User: The target is a putative nickel-responsive regulator from a Spirochaetota bacterium, possibly just one domain of it.

Target: MSNLVRFGVSIEKNLLDQFDRFIEKHGFFNRSEAIRDLIREKLSLEKGYKSESVLGTITLIYNHHVRNLSENLTDIQHGYQEYILFSNHVHISHEYCLEVIVVKGKEKELRELAVKMGGNKGVLMCLPSFLSIDIG

Starting minibinder: GRRRRRRLYEKPVEVRDPETGEVLSRHVIRYWSSSRDPAEVERRLAEAAEITLQADDPIEAVRLFLARQ

A model of the two together, with the target as the first chain:
């Protein structure tokens, strides 16, 4: 007996066409293989959120001329201060600031921090990059 | 509800061309601490600044930080 199970999926035609192009570009043999790979990848990310302490960065690029944005971002960071080791703030042009925030702690909390900051008007990029701490 | 009270400390840092001494960029290092010990805060700011000066990118900064622990 095979341990595979069949199920049906309704999907928009244009989205499926894009997925088929992605399948070909990335060397998958068929839709089933690609779908299983995506499911495994997503479940692995969810497991990481629940169980791992991480070390990494959150990179912000934002327009510092937007009223109160710097204050709002600082206020958000204050609420997560126990996870923030330090940050590096640089004016990269007349309009934009780069801030690299070095963080350590539970991945779930750190992704929430990134979401909260990235949701502010004037933030062009808010990119988390995390590594598991249990590397010896 | 509030967590343990911390203050934001800042330290300006210049990156200079090692051959000419020209200032290439100016950074502000930001550090949150509940410490009341000025020497501890300065040491931590200096550590963060040193890591910033050595790192080529954000991942390298993480690697340098891990190496010092």

Where do they meet?

Advisor: The binder's second strand pairs with the target strand carrying S87 and H89, and reaches a target helix around T74 to Q81. The binder's two helices cover the neighboring sheet, around target L55 and F86. The structures are models, and every effect on binding is a computed judgment of the modelled interface, not a measurement.

User: The first candidate swaps four binder residues: R26I, W32Y, P58N and L66M. What happens?

Advisor: The set is predicted to be damaging, and no reliable binding pose emerges. In the starting design, W32 on the second strand lies against target T74, Q77, H78, Q81 and I84, while P58 and L66 on the second helix meet target T57 and L55. Tyrosine may cover less than tryptophan, but no swap can be singled out.

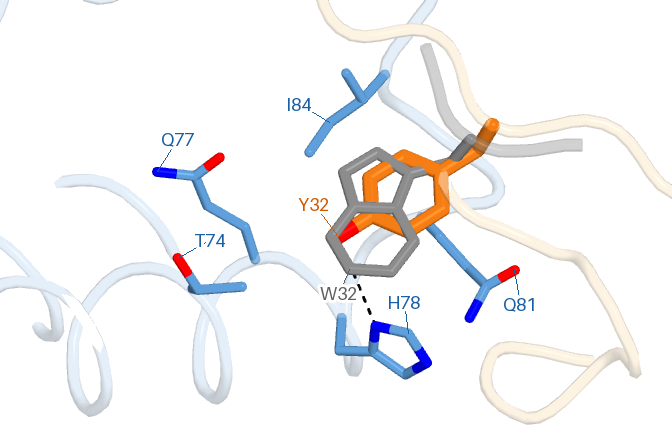
W32Y beside target T74, Q77, H78, Q81 and I84, with the old side chain gray, the new one orange and target residues blue. Here and below, any dashes link polar atoms that lie close in one sampled model; only those that persist from model to model count as bonds in the text.

User: What about I29T and R30N, on the second strand?

Advisor: Predicted affinity falls, again without a trustworthy pose. I29 normally rests on target N88, and R30 hydrogen-bonds to target T74 and forms a salt bridge with E99. Asparagine is short and neutral, so it probably cannot do both jobs.

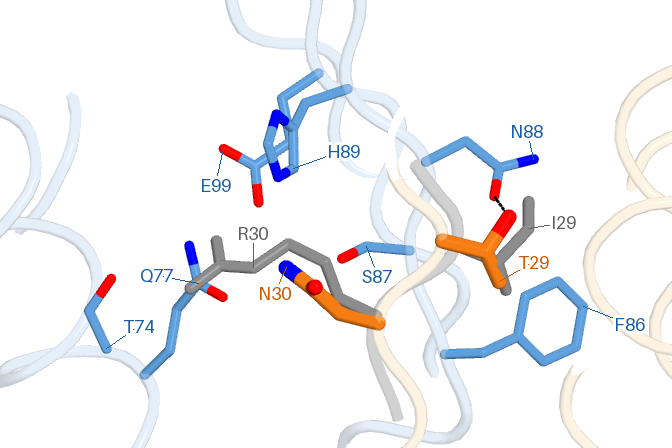
R30N and I29T near target T74, N88 and E99.

User: And A61M with F65W, on the second helix?

Advisor: This pair is predicted to boost binding greatly, and becomes the running best. A61 has no steady contact, whereas methionine reaches target F86, V100 and V102. Tryptophan keeps phenylalanine's contacts with target L85 and F86 and adds L55, while binder I51 also settles against F86. The larger side chains seem to fill a hydrophobic patch together.

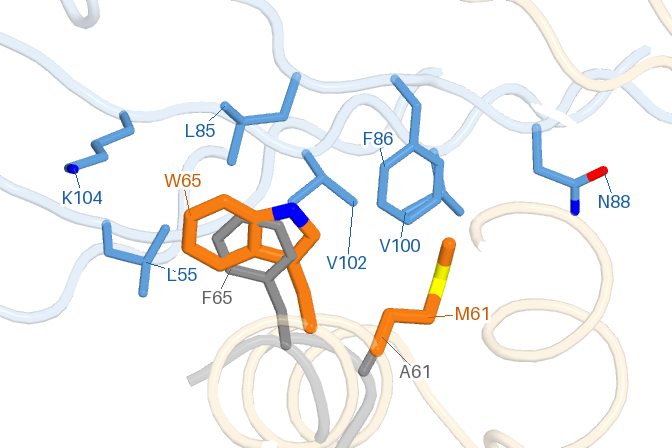
F65W and A61M with target L55, L85, F86, V100 and V102.

User: How do R26Y and D57S fare?

Advisor: They are predicted to be advantageous and are carried forward. The contacts don't explain why: strand position 26 only grazes target H89, V90 and H91 either way, and loop position 57 has no steady partner. Binder R6 even loses touch with target E82.

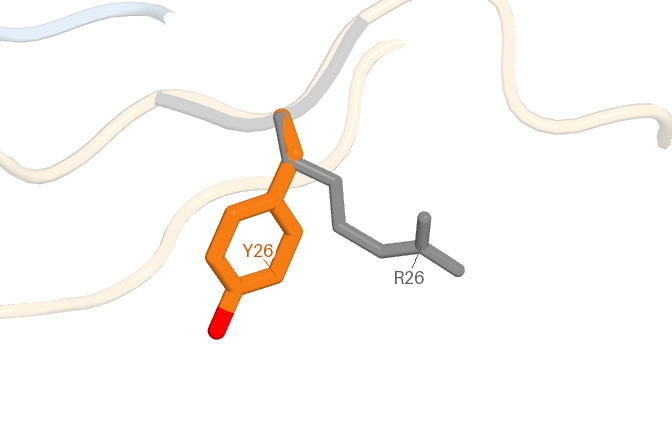
R26Y, with no target residue close enough to draw.

User: What of R3M in the opening loop and L8V on the first strand?

Advisor: They are predicted to diminish binding. Position 3 loses a glancing contact with target Q81, and position 8 brushes target H78 instead of T74. Binder R6 regains target E82, but R30 loses its salt bridge and W32 its contact with T74, so the harm may be indirect.

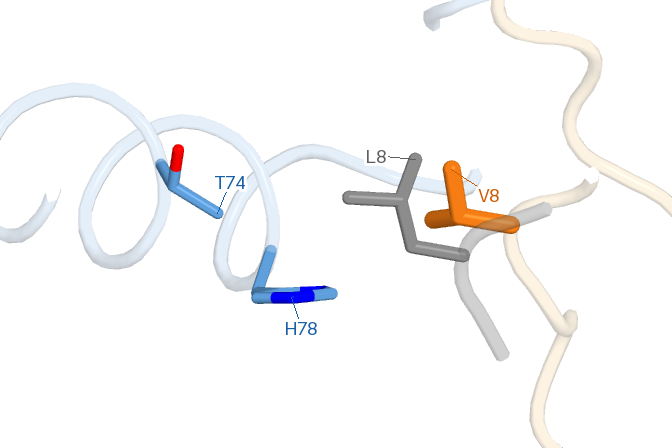
L8V near target T74 and H78.

User: Suppose the second strand takes H27S and V28Q?

Advisor: Predicted affinity falls sharply. Serine keeps histidine's hydrogen bond to target N88 but not the ring's packing against N88 and V90. Glutamine retains the backbone bond to target H89 and adds packing there, making the missing ring the likelier cause.

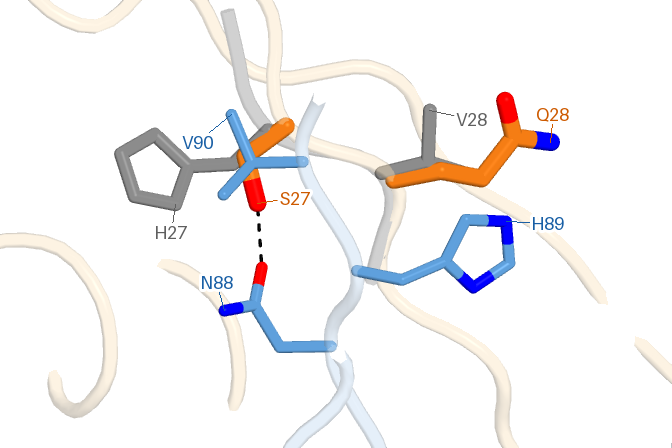
H27S and V28Q beside target N88, H89 and V90.

User: And Y31H with V62I?

Advisor: These are predicted to destabilize the complex, despite new contacts. Strand residue H31 hydrogen-bonds to the backbone of target L85, which tyrosine barely reaches, and I62 adds target T57 to valine's L55 and G56. However, binder P58 loses target V100 and M61 loses V102, perhaps because the bulkier isoleucine nudges their helix.

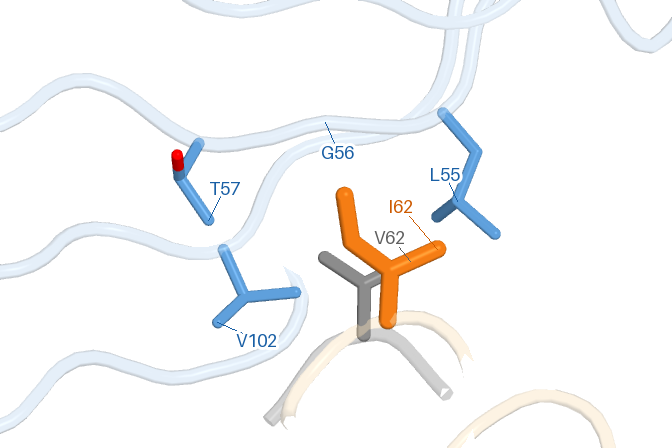
V62I with target L55, G56, T57 and V102.

User: What do R5Q and V28I do?

Advisor: They are predicted to be tolerated, leaving the running best unchanged. Loop position 5 gains only a faint touch on target H78. Position 28 keeps its bond to target H89, which runs through the backbone and needs no particular side chain.

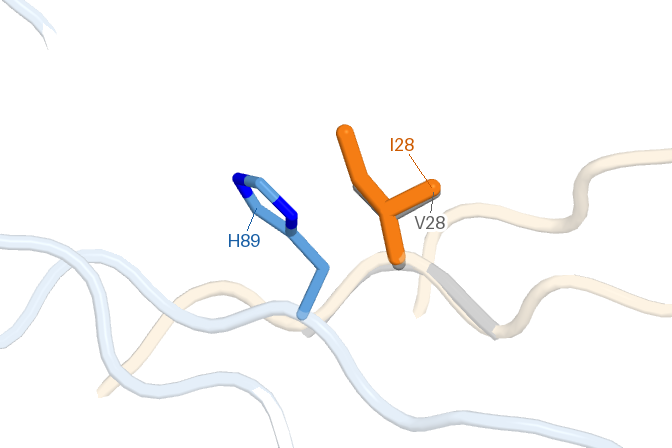
V28I beside target H89.

User: How about R4E with I29F?

Advisor: Binding is predicted to diminish. Loop position 4 reverses charge and stops brushing target Q81, while phenylalanine rests on target N88 just as isoleucine does. These small changes offer no clear explanation.

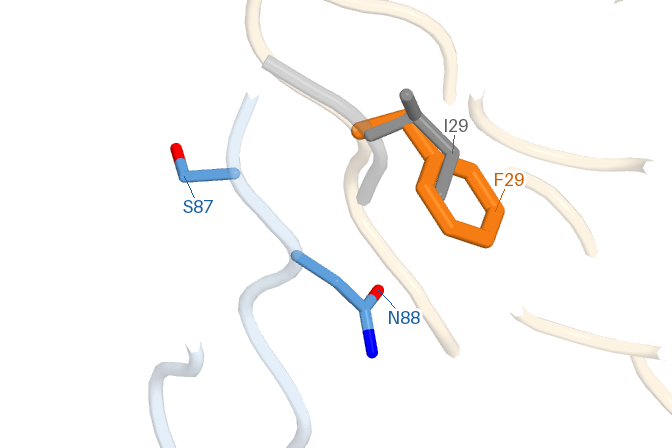
I29F next to target S87 and N88.

User: And I29Y with M61I?

Advisor: The pair is predicted to be very damaging. Tyrosine still meets target N88, but I61 keeps only F86, losing V100 and V102, and binder P58 also loses V100. Short, branched isoleucine apparently lacks methionine's reach, though tyrosine may share the blame.

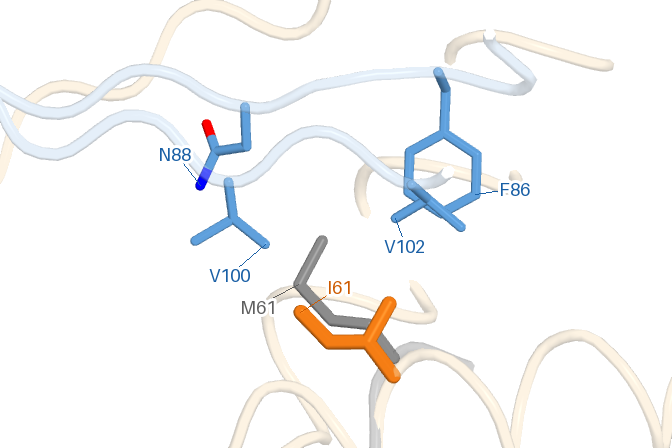
M61I with target F86, N88, V100 and V102.

User: What about A48Y on the first helix and I59M on the second?

Advisor: Predicted affinity rises, giving a new running best. Tyrosine offers an aromatic ring to target F86, which alanine already contacts. Where isoleucine just skims target L131, methionine lies against both S129 and L131. Binder R6 also regains target E82. Either swap could account for the gain.

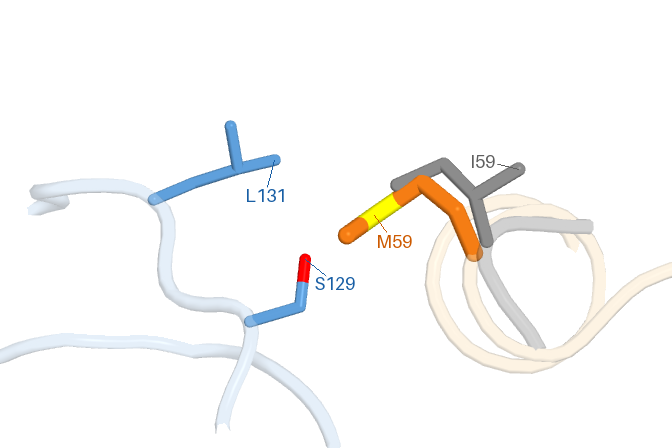
I59M beside target S129 and L131.

User: Suppose H27Q, I29L, R30L and Y31H go in together?

Advisor: They are predicted to destabilize the complex severely, with no dependable pose. All lie on the pairing strand. The ring against target N88 and V90 is gone, and leucine at 30 can supply neither the hydrogen bond to target T74 nor the charge for E99. Their separate effects are unknown.

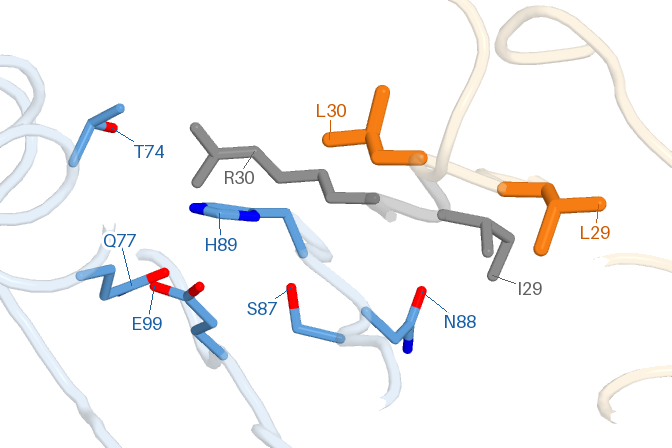
R30L and I29L, laid onto the earlier design's pose, near target T74, N88 and E99.

User: What happens with R30K and P58L?

Advisor: Predicted affinity drops steeply. Lysine keeps the salt bridge to target E99 and leans on H89, but loses the hydrogen bond to T74. Leucine gives up proline's contact with target V100 and hardly reaches T57, and binder M61 loses V100 too. Keeping the charge is not enough to rescue this pair.

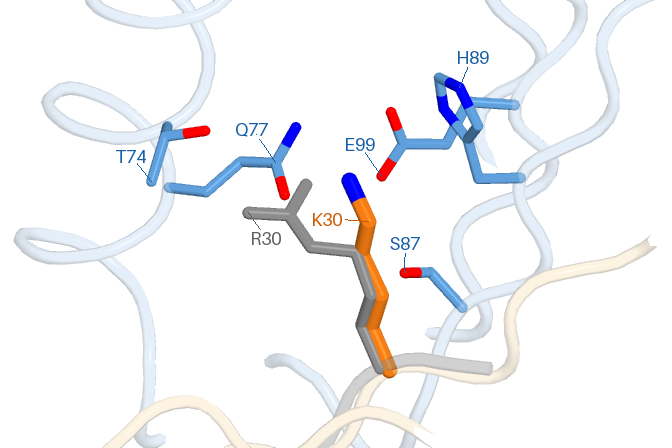
R30K with target T74, H89 and E99.

User: And R30M with P58S?

Advisor: This is predicted to be damaging. Methionine keeps the backbone bond to target S87 and rests against H89 and E99, without arginine's salt bridge or bond to T74. Serine holds target T57 but loses V100. The drop is milder than with lysine and leucine, so position 58 may matter too.

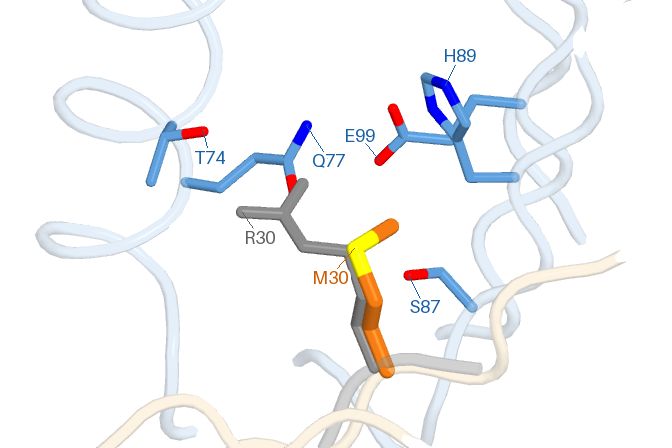
R30M with target T74, S87, H89 and E99.

User: How do R6L and R30W fare?

Advisor: They are predicted to diminish binding greatly. In the loop, leucine still touches target Q81 but loses E82 and the hydrogen bond to Q81's backbone. Tryptophan lies against target H89 without arginine's links to T74 and E99, and binder W32 loses Q77. Bulk seems a poor substitute for those polar interactions.

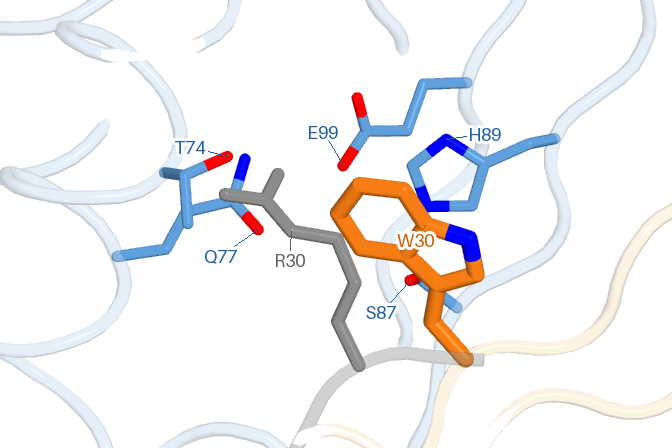
R30W near target T74, Q77, H89 and E99.

User: What about V28I with T52V?

Advisor: Predicted affinity holds about level, and neither is kept. The backbone bond to target H89 persists, and valine on the first helix meets target N88 as threonine does, suggesting the hydroxyl is dispensable. Binder R6 slips off target E82.

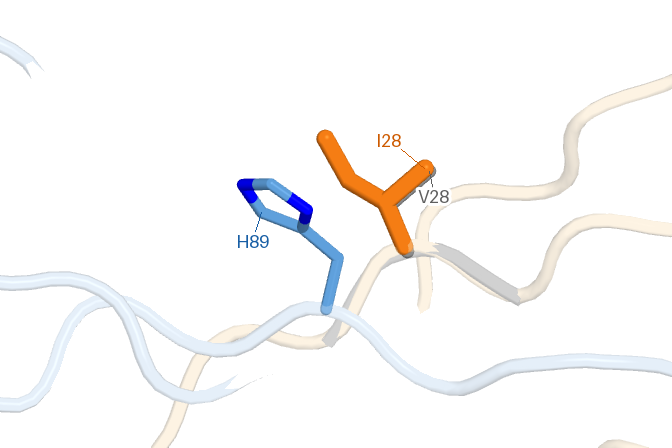
V28I next to target H89.

User: And R2P, V28T, Y31M and T52A?

Advisor: These are predicted to stabilize the complex, and all join the running best. Methionine at 31 sits against target F86, whereas tyrosine only grazes L85. T28 and A52 preserve the contacts with target H89 and N88, and loop position 2 stays free. The added hydrophobic contact is a plausible cause, though it is not isolated.

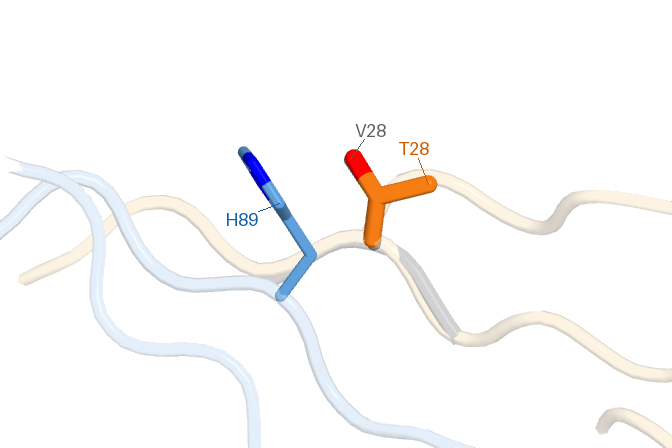
V28T beside target H89.

User: What do R6I and L8H do?

Advisor: They are predicted to be tolerated, but are not adopted. Isoleucine keeps target Q81 and loses E82, and position 8 still skims target T74. Binder R30 trades its hydrogen bond to T74 for packing on H89, so that bond alone may not be essential.

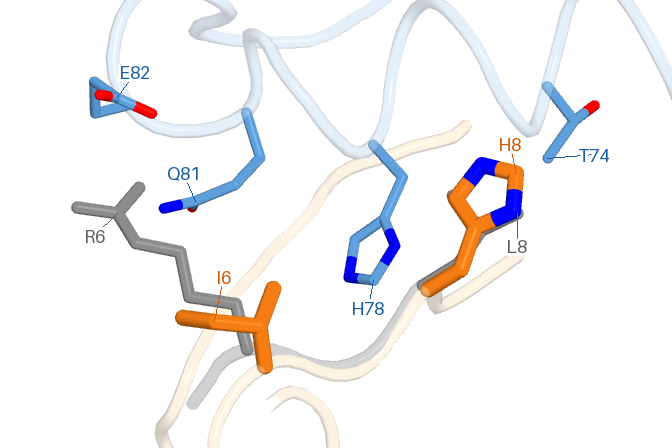
R6I and L8H near target T74, H78, Q81 and E82.

User: How about H27Y, R30E, W32F and A52W?

Advisor: The combination is predicted to be highly damaging, and yields no credible pose. Glutamate would put a negative charge near target E99, phenylalanine offers the target helix a smaller ring, and the larger residues at 27 and 52 may crowd target N88. Any of these could contribute.

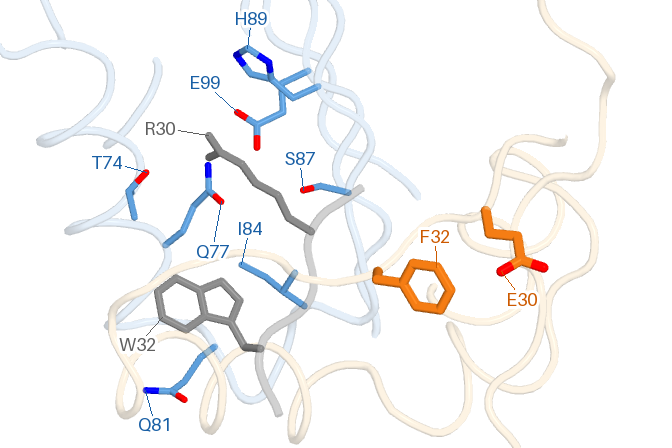
W32F and R30E, laid onto the earlier design's pose, near target T74, Q77, Q81, I84 and E99.

User: Which design comes out best overall?

Advisor: The one carrying R2P, R26Y, V28T, Y31M, A48Y, T52A, D57S, I59M, A61M and F65W. Its predicted binding is far better than the start's, and its modelled interface is confident.

Final design: GPRRRRRLYEKPVEVRDPETGEVLSYHTIRMWSSSRDPAEVERRLAEYAEIALQADSPMEMVRLWLARQ

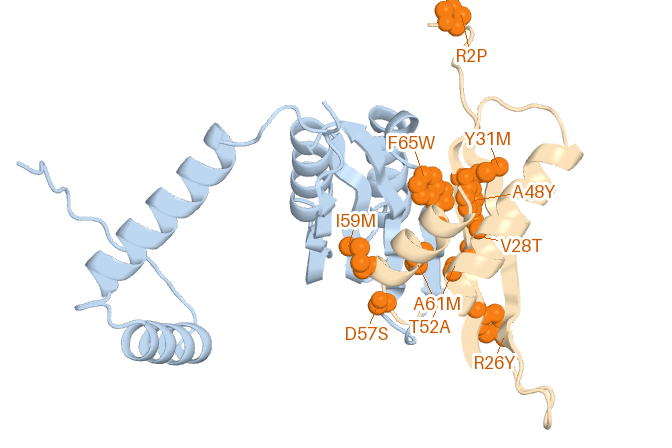
The whole final complex, with the target pale blue, the binder pale orange and side chains that differ from the start as orange spheres.

User: So what does this target want from a binder?

Advisor: The predictions favor a strand paired with target S87 and H89, carrying H27 against target N88 and V90, I29 against N88, R30 between T74 and E99, and W32 against the target helix. Beside it, they favor long or aromatic side chains over the hydrophobic sheet: binder M31, Y48, I51, M61 and W65 around target F86, and M59 on L131. Binder positions 28 and 52 accept several modest-sized residues.

The predictions disfavor candidates that replace R30, H27, I29, W32 or P58, shorten M61, or enlarge V62. Those swaps all come with others, so each warning is an inference.